# Side-chain substitutions in a nanobody against a helix-turn-helix protein

Our target was a helix-turn-helix domain-containing protein from Actinomycetota.

Target sequence: MARTAECAAPEGNQDCGEWMTVIEMQEYMRASRNKAYDLIWSGEIDSYRLGRKLLVSRSSVDAYIESRSGRK

Starting nanobody, numbered sequentially along its chain: QVQLAESGGGLVQAGGSLRLSCAASGRTDSLHAMGWFRQAPGKERDFVAGIFFYDGSEYYADSVKGRFTITRDNYKNTLYLQMDSLKPEDTAVYYCKGMANDYETYYSVHVWGQGTLVTVSS

Co-folded model of the target and the binder:
Amino acid sequence: MARTAECAAPEGNQDCGEWMTVIEMQEYMRASRNKAYDLIWSGEIDSYRLGRKLLVSRSSVDAYIESRSGRK
Amino acid sequence: QVQLAESGGGLVQAGGSLRLSCAASGRTDSLHAMGWFRQAPGKERDFVAGIFFYDGSEYYADSVKGRFTITRDNYKNTLYLQMDSLKPEDTAVYYCKGMANDYETYYSVHVWGQGTLVTVSS
């Protein structure tokens, strides 16, 4: 399974630059684990299970950050 | 497509216990997380507890930590919420929520159960 999956990037690993783990999302946003999970559960951040990983869309996180100034 | 069905709600006295169940059916192999939310009268739906299947991590809202326990029976695709030391402020409709992969979009689809009423009397 993991050996057949590959990102489009030439220096590919299991994760593309578009996809990050929940821990990487926390570091990227400077958010607590609870906040990251809240955003995933609400559907504001797009996620996908790939095998034994939960991946988060960087584009969705960027859109969320952009929208925060417009939400309040 | 995944369907969720809650059961176990009812009336209980403060200090008592209650166990909620949420049975998943349909394409349950696509599920990767399940959790509980609750909605008290006049309030918005709030997170209670959840499990992510990929690492088995459990997490709880602060208001229920130490009193509620979430568990999952992988074999039956059933989620449980054991609620101990119940308080009147725990009165709410409790909803099971699931997150499943959408193999067309490669994002999660969010699925809700119908809700089960829990009333805690003083």

Every structure and outcome here came from prediction, and no affinity was measured.

## Round 1: His32 to Ser, Phe52 to Leu

This pair came out behind the parent, our best design so far, in the prediction. The nanobody's His32, in CDR1, had rested against target Arg49 and Leu54, and its Phe52, in CDR2, against target Tyr37, Ile40, Trp41 and Leu54. Removing both rings may have cost packing, but the variant could not be placed reliably.

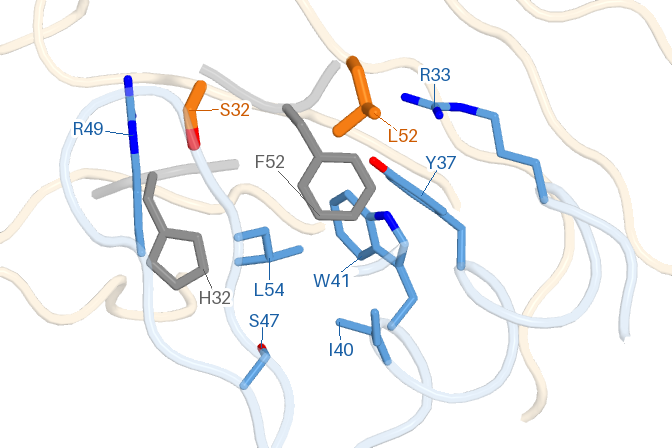
His32 to Ser and Phe52 to Leu near target Tyr37, Trp41, Arg49 and Leu54, with old side chains gray, new ones orange and target residues blue. Each close-up shows one of several predicted models, with close polar atoms joined by dashes; the text counts only contacts that most of the models share.

## Round 2: His32 to Ser, Lys97 to Val

The model rated this variant less likely to bind, and its placement was uncertain. Lys97, in CDR3, had hydrogen-bonded to the backbone of target Trp41, which valine's side chain cannot do. With His32 also replaced, we could not apportion the loss.

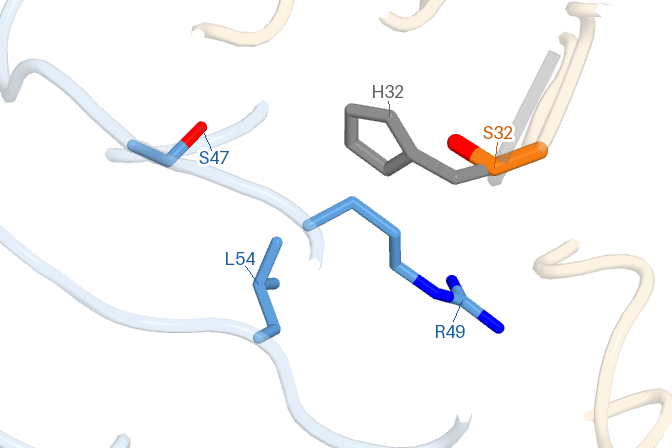
His32 to Ser near target Ser47, Arg49 and Leu54.

## Round 3: Met99 to Trp, Asn101 to Glu, His110 to Trp

These CDR3 substitutions scored below the parent, without a dependable structure. Met99 had lain against target Ile40 and Trp41, His110 had grazed that patch, and Asn101 had hydrogen-bonded to target Arg49's backbone. The tryptophans may have been too bulky, and glutamate lacks asparagine's hydrogen-bond donor.

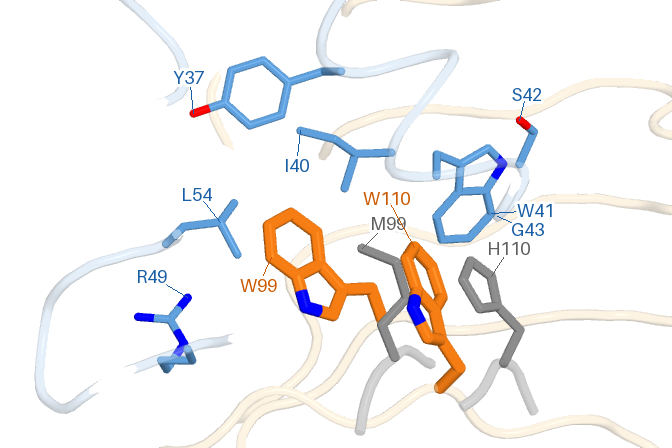
Met99 to Trp and His110 to Trp near target Ile40 and Trp41.

## Round 4: Gly35 to Tyr, Tyr106 to Ser, His110 to Asn

The prediction put this variant behind, so the starting design remained the parent. Gly35, in CDR1, had just brushed target Trp41, perhaps leaving no room for a ring. In CDR3, serine removed the ring that had met target Tyr48, while His110 had made little contact. No trustworthy complex emerged to test these ideas.

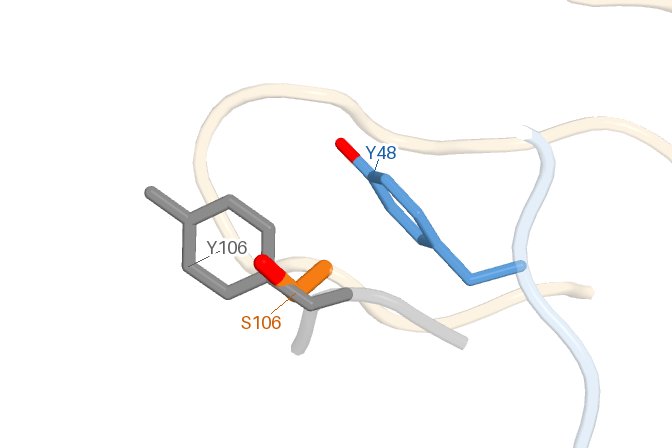
Tyr106 to Ser beside target Tyr48, overlaid on the parent's pose.

## Round 5: Phe52 to Met, Tyr59 to Phe

This CDR2 pair came out ahead in the prediction and became the parent. Flexible Met52 retained target Tyr37, Trp41 and Leu54, giving up Ile40. Phe59, lacking the hydroxyl, kept target Tyr37 and added Trp41. The nanobody's Tyr54 also replaced Ser57 as hydrogen-bond partner to target Tyr37. A better hydrophobic fit along this target helix seemed plausible, though neither substitution was tried alone.

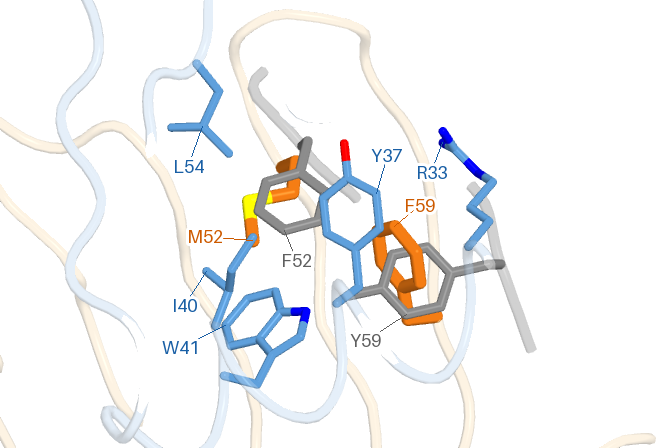
Phe52 to Met and Tyr59 to Phe near target Tyr37 and Trp41.

## Round 6: Gly35 to Trp, Tyr106 to Ser

By the model, binding became far less likely, with no reliable placement. The parent's Tyr106 had touched target Pro10, Glu11 and Tyr48 and hydrogen-bonded to Glu11's backbone. Serine probably fell short of them, while tryptophan at 35 may have crowded target Trp41.

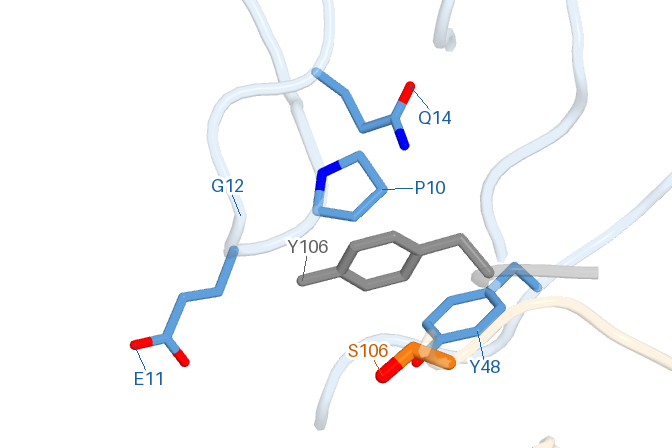
Tyr106 to Ser near target Pro10, Glu11 and Tyr48, overlaid on the parent's pose.

## Round 7: Tyr54 to His, Tyr107 to Thr

This variant scored above the parent and replaced it. His54, in CDR2, lost the hydrogen bond to target Tyr37 but added Arg52 to its contacts with Arg49, Lys53 and Leu54. In CDR3, Thr107 settled against target Asp46, where tyrosine had only skimmed Ser47 and Tyr48. The nanobody's Tyr106 gained target Trp19, and its His32 hydrogen-bonded to target Ser47. Smaller side chains may have let the loops seat better.

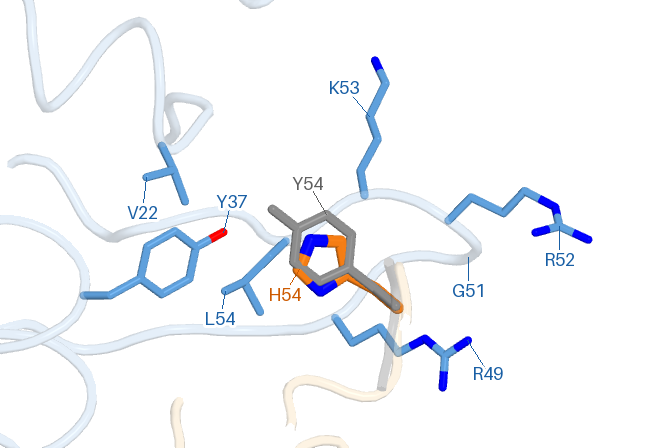
Tyr54 to His near target Arg49, Arg52, Lys53 and Leu54.

## Round 8: Ile51 to Met, Phe59 to Glu, Tyr106 to Pro

Here the prediction fell behind the parent. Glu59 kept target Tyr37 and formed a salt bridge with target Arg33, but the nanobody's Asp55 lost its own, so the charge pairing merely moved. Pro106 kept target Tyr48 but lost Trp19, a possible cost of removing the aromatic ring. Position 51, in CDR2, remained peripheral.

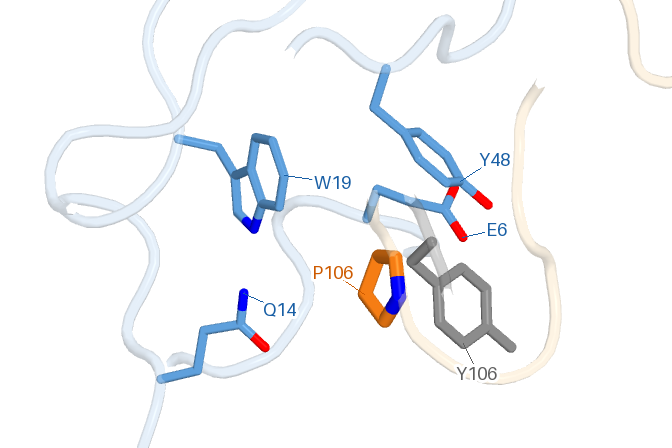
Tyr106 to Pro near target Trp19 and Tyr48.

## Round 9: Phe53 to Trp, His54 to Tyr, Tyr106 to Ser

These substitutions scored far below the parent. In CDR2, Phe53 had grazed target Arg49, Trp53 found no lasting contact, and Tyr54 let go of target Arg52 and Lys53. Ser106 traded target Trp19 and Tyr48 for Pro10. The nanobody's polar links to target Arg33 also vanished, suggesting a widely loosened interface.

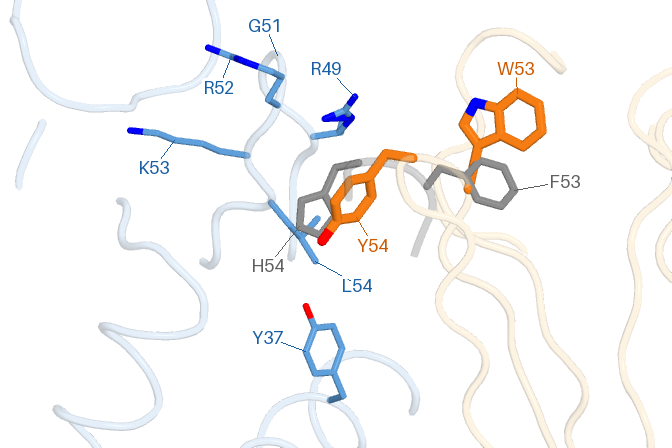
Phe53 to Trp and His54 to Tyr near target Arg49, Arg52 and Lys53.

## Round 10: Gly35 to Leu, Met99 to Phe, Tyr103 to Trp

This variant came out far behind, and the model could not place it confidently. Positions 35 and 99 had faced target Trp41, and Tyr103, in CDR3, had touched target Tyr48. Every side chain grew, so crowding was a reasonable suspicion.

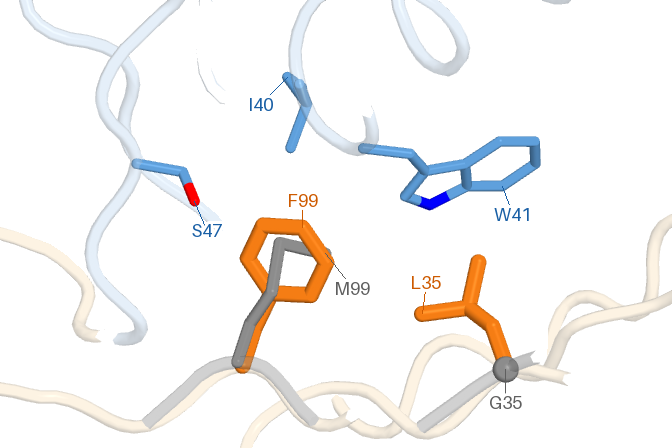
Gly35 to Leu and Met99 to Phe near target Ile40 and Trp41.

## Round 11: Gly50 to Ile, Phe59 to Ile

The model judged this pair less likely to bind. Ile50, in CDR2, pressed against target Trp41, which glycine had hardly reached, but neighbouring Met52 lost target Trp41 and Leu54. Ile59 kept target Tyr37 and lost Arg33. Branched isoleucine may have displaced useful packing, despite new hydrogen bonds from the nanobody's His54 and Asp55 to target Tyr37.

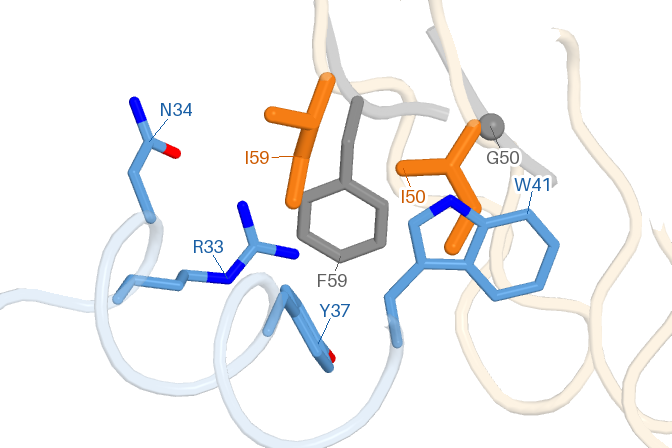
Gly50 to Ile and Phe59 to Ile near target Arg33, Tyr37 and Trp41.

## Round 12: Tyr106 to Phe, Ser108 to Ile

This CDR3 pair scored below the parent. Phe106 preserved contact with target Trp19 and Tyr48. Ser108 had hydrogen-bonded to target Ser47, on a strand, through both backbone and side chain. Ile108 touched target Trp19, Asp46, Ser47 and Tyr48 but lost those bonds, apparently a poor exchange.

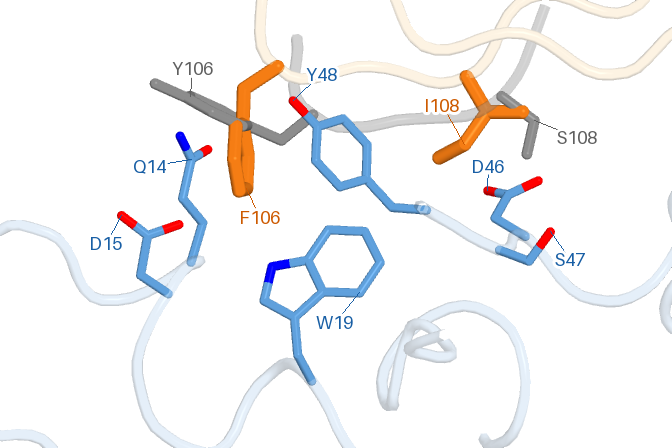
Tyr106 to Phe and Ser108 to Ile near target Trp19, Ser47 and Tyr48.

## Round 13: Ala33 to Leu, Gly35 to Val

Binding was predicted to be far less likely, and the complex was uncertain. Both CDR1 positions had faced target Trp41, with Ala33 already against it. Branched side chains probably took space that the target's ring needed.

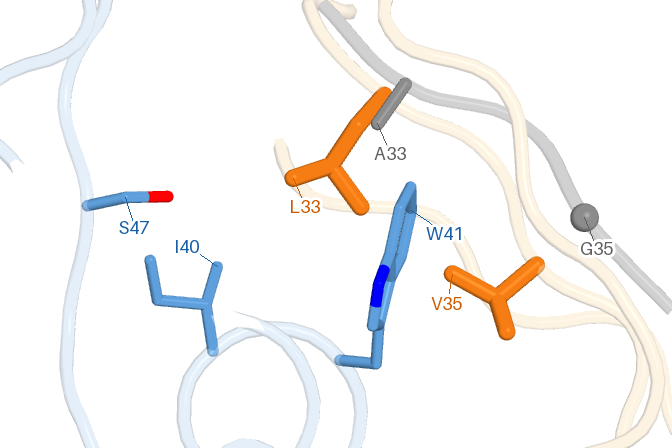
Ala33 to Leu and Gly35 to Val near target Trp41.

## Round 14: Gly35 to Ala, Gly50 to Ser, Ser57 to Arg

This trio came out ahead in the prediction and became the parent. Ala35 and Ser50 both met target Trp41, perhaps filling gaps too small for the earlier substitutions. The nanobody's Lys97 gained packing there as framework Phe47 lost it, and its Tyr106 reached target Gly12 and Asn13. In CDR2, Arg57 replaced a hydrogen bond to target Arg33 with contact between like charges, which did not readily explain the gain.

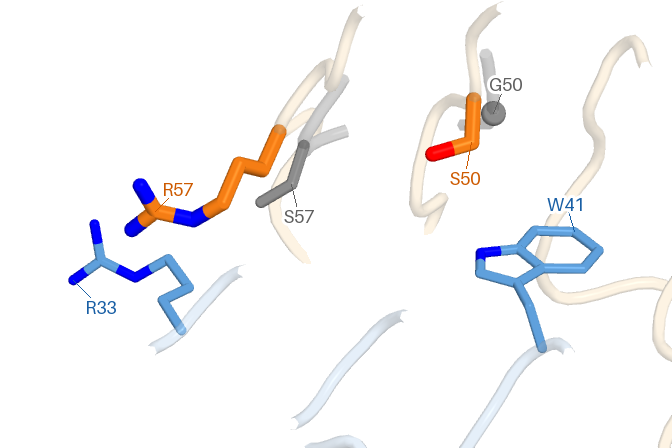
Gly50 to Ser and Ser57 to Arg near target Trp41 and Arg33.

## Round 15: Tyr103 to Ala, Ser108 to Trp

The variant scored far below the parent, with no convincing placement. Alanine removed a ring from beside target Tyr48, and tryptophan replaced the small hydroxyl side chain bonded to target Ser47. Either could have unsettled CDR3.

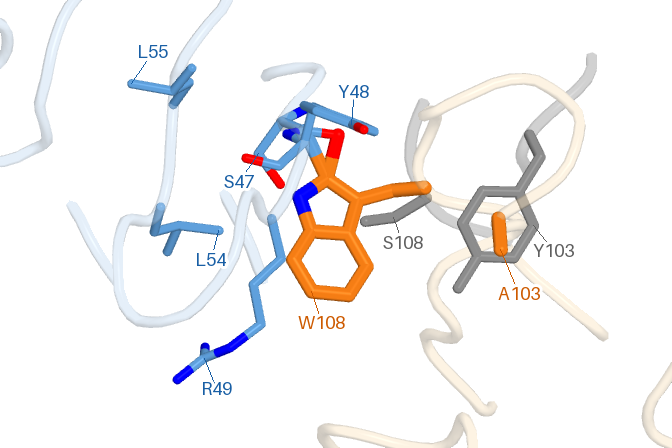
Tyr103 to Ala and Ser108 to Trp near target Ser47 and Tyr48.

## Round 16: Asp55 to Gly, Tyr106 to Leu, Ser108 to Arg

The prediction left this variant far behind, its position on the target unresolved. Asp55, in CDR2, had only brushed target Tyr37. More seemed at stake in CDR3: leucine could not reproduce Tyr106's hydrogen bond to target Gly12's backbone, and arginine was probably too long beside target Ser47.

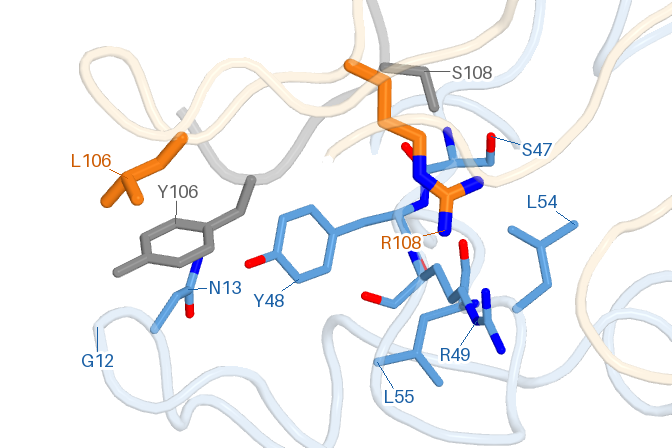
Tyr106 to Leu and Ser108 to Arg near target Gly12, Ser47 and Tyr48, overlaid on the parent's pose.

## What this target wanted from a binder

The best design came from round 14 and retained the substitutions of rounds 5 and 7. With a confidently modelled interface, it was predicted to be far more likely to bind than the starting nanobody.

Final sequence: QVQLAESGGGLVQAGGSLRLSCAASGRTDSLHAMAWFRQAPGKERDFVASIMFHDGREFYADSVKGRFTITRDNYKNTLYLQMDSLKPEDTAVYYCKGMANDYETYTSVHVWGQGTLVTVSS

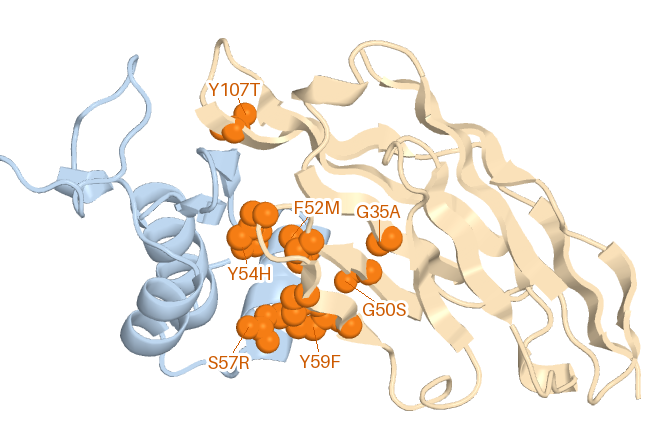
The final complex, with target pale blue, nanobody pale orange and changed side chains as orange spheres.

Because substitutions came in groups, the lessons for single positions remained inferences. The predictions favored a snug fit around target Trp41: small side chains at nanobody positions 33, 35 and 50, flexible methionines at 52 and 99, and Lys97 and His110 bonding to its backbone. They favored aromatic Phe59 against target Arg33 and Tyr37, and compact His54 against target Arg49, Arg52, Lys53 and Leu54.

Along the target's strand, they favored keeping Ser108 and Asn101 for hydrogen bonds to Ser47 and Arg49, Tyr103 and Tyr106 against Tyr48, and small Thr107 beside Asp46. The things to avoid, by these predictions, were bulky or branched additions around target Trp41, loss of the ring at nanobody position 32 or 106, and trading Ser108's hydrogen bonds for a larger side chain.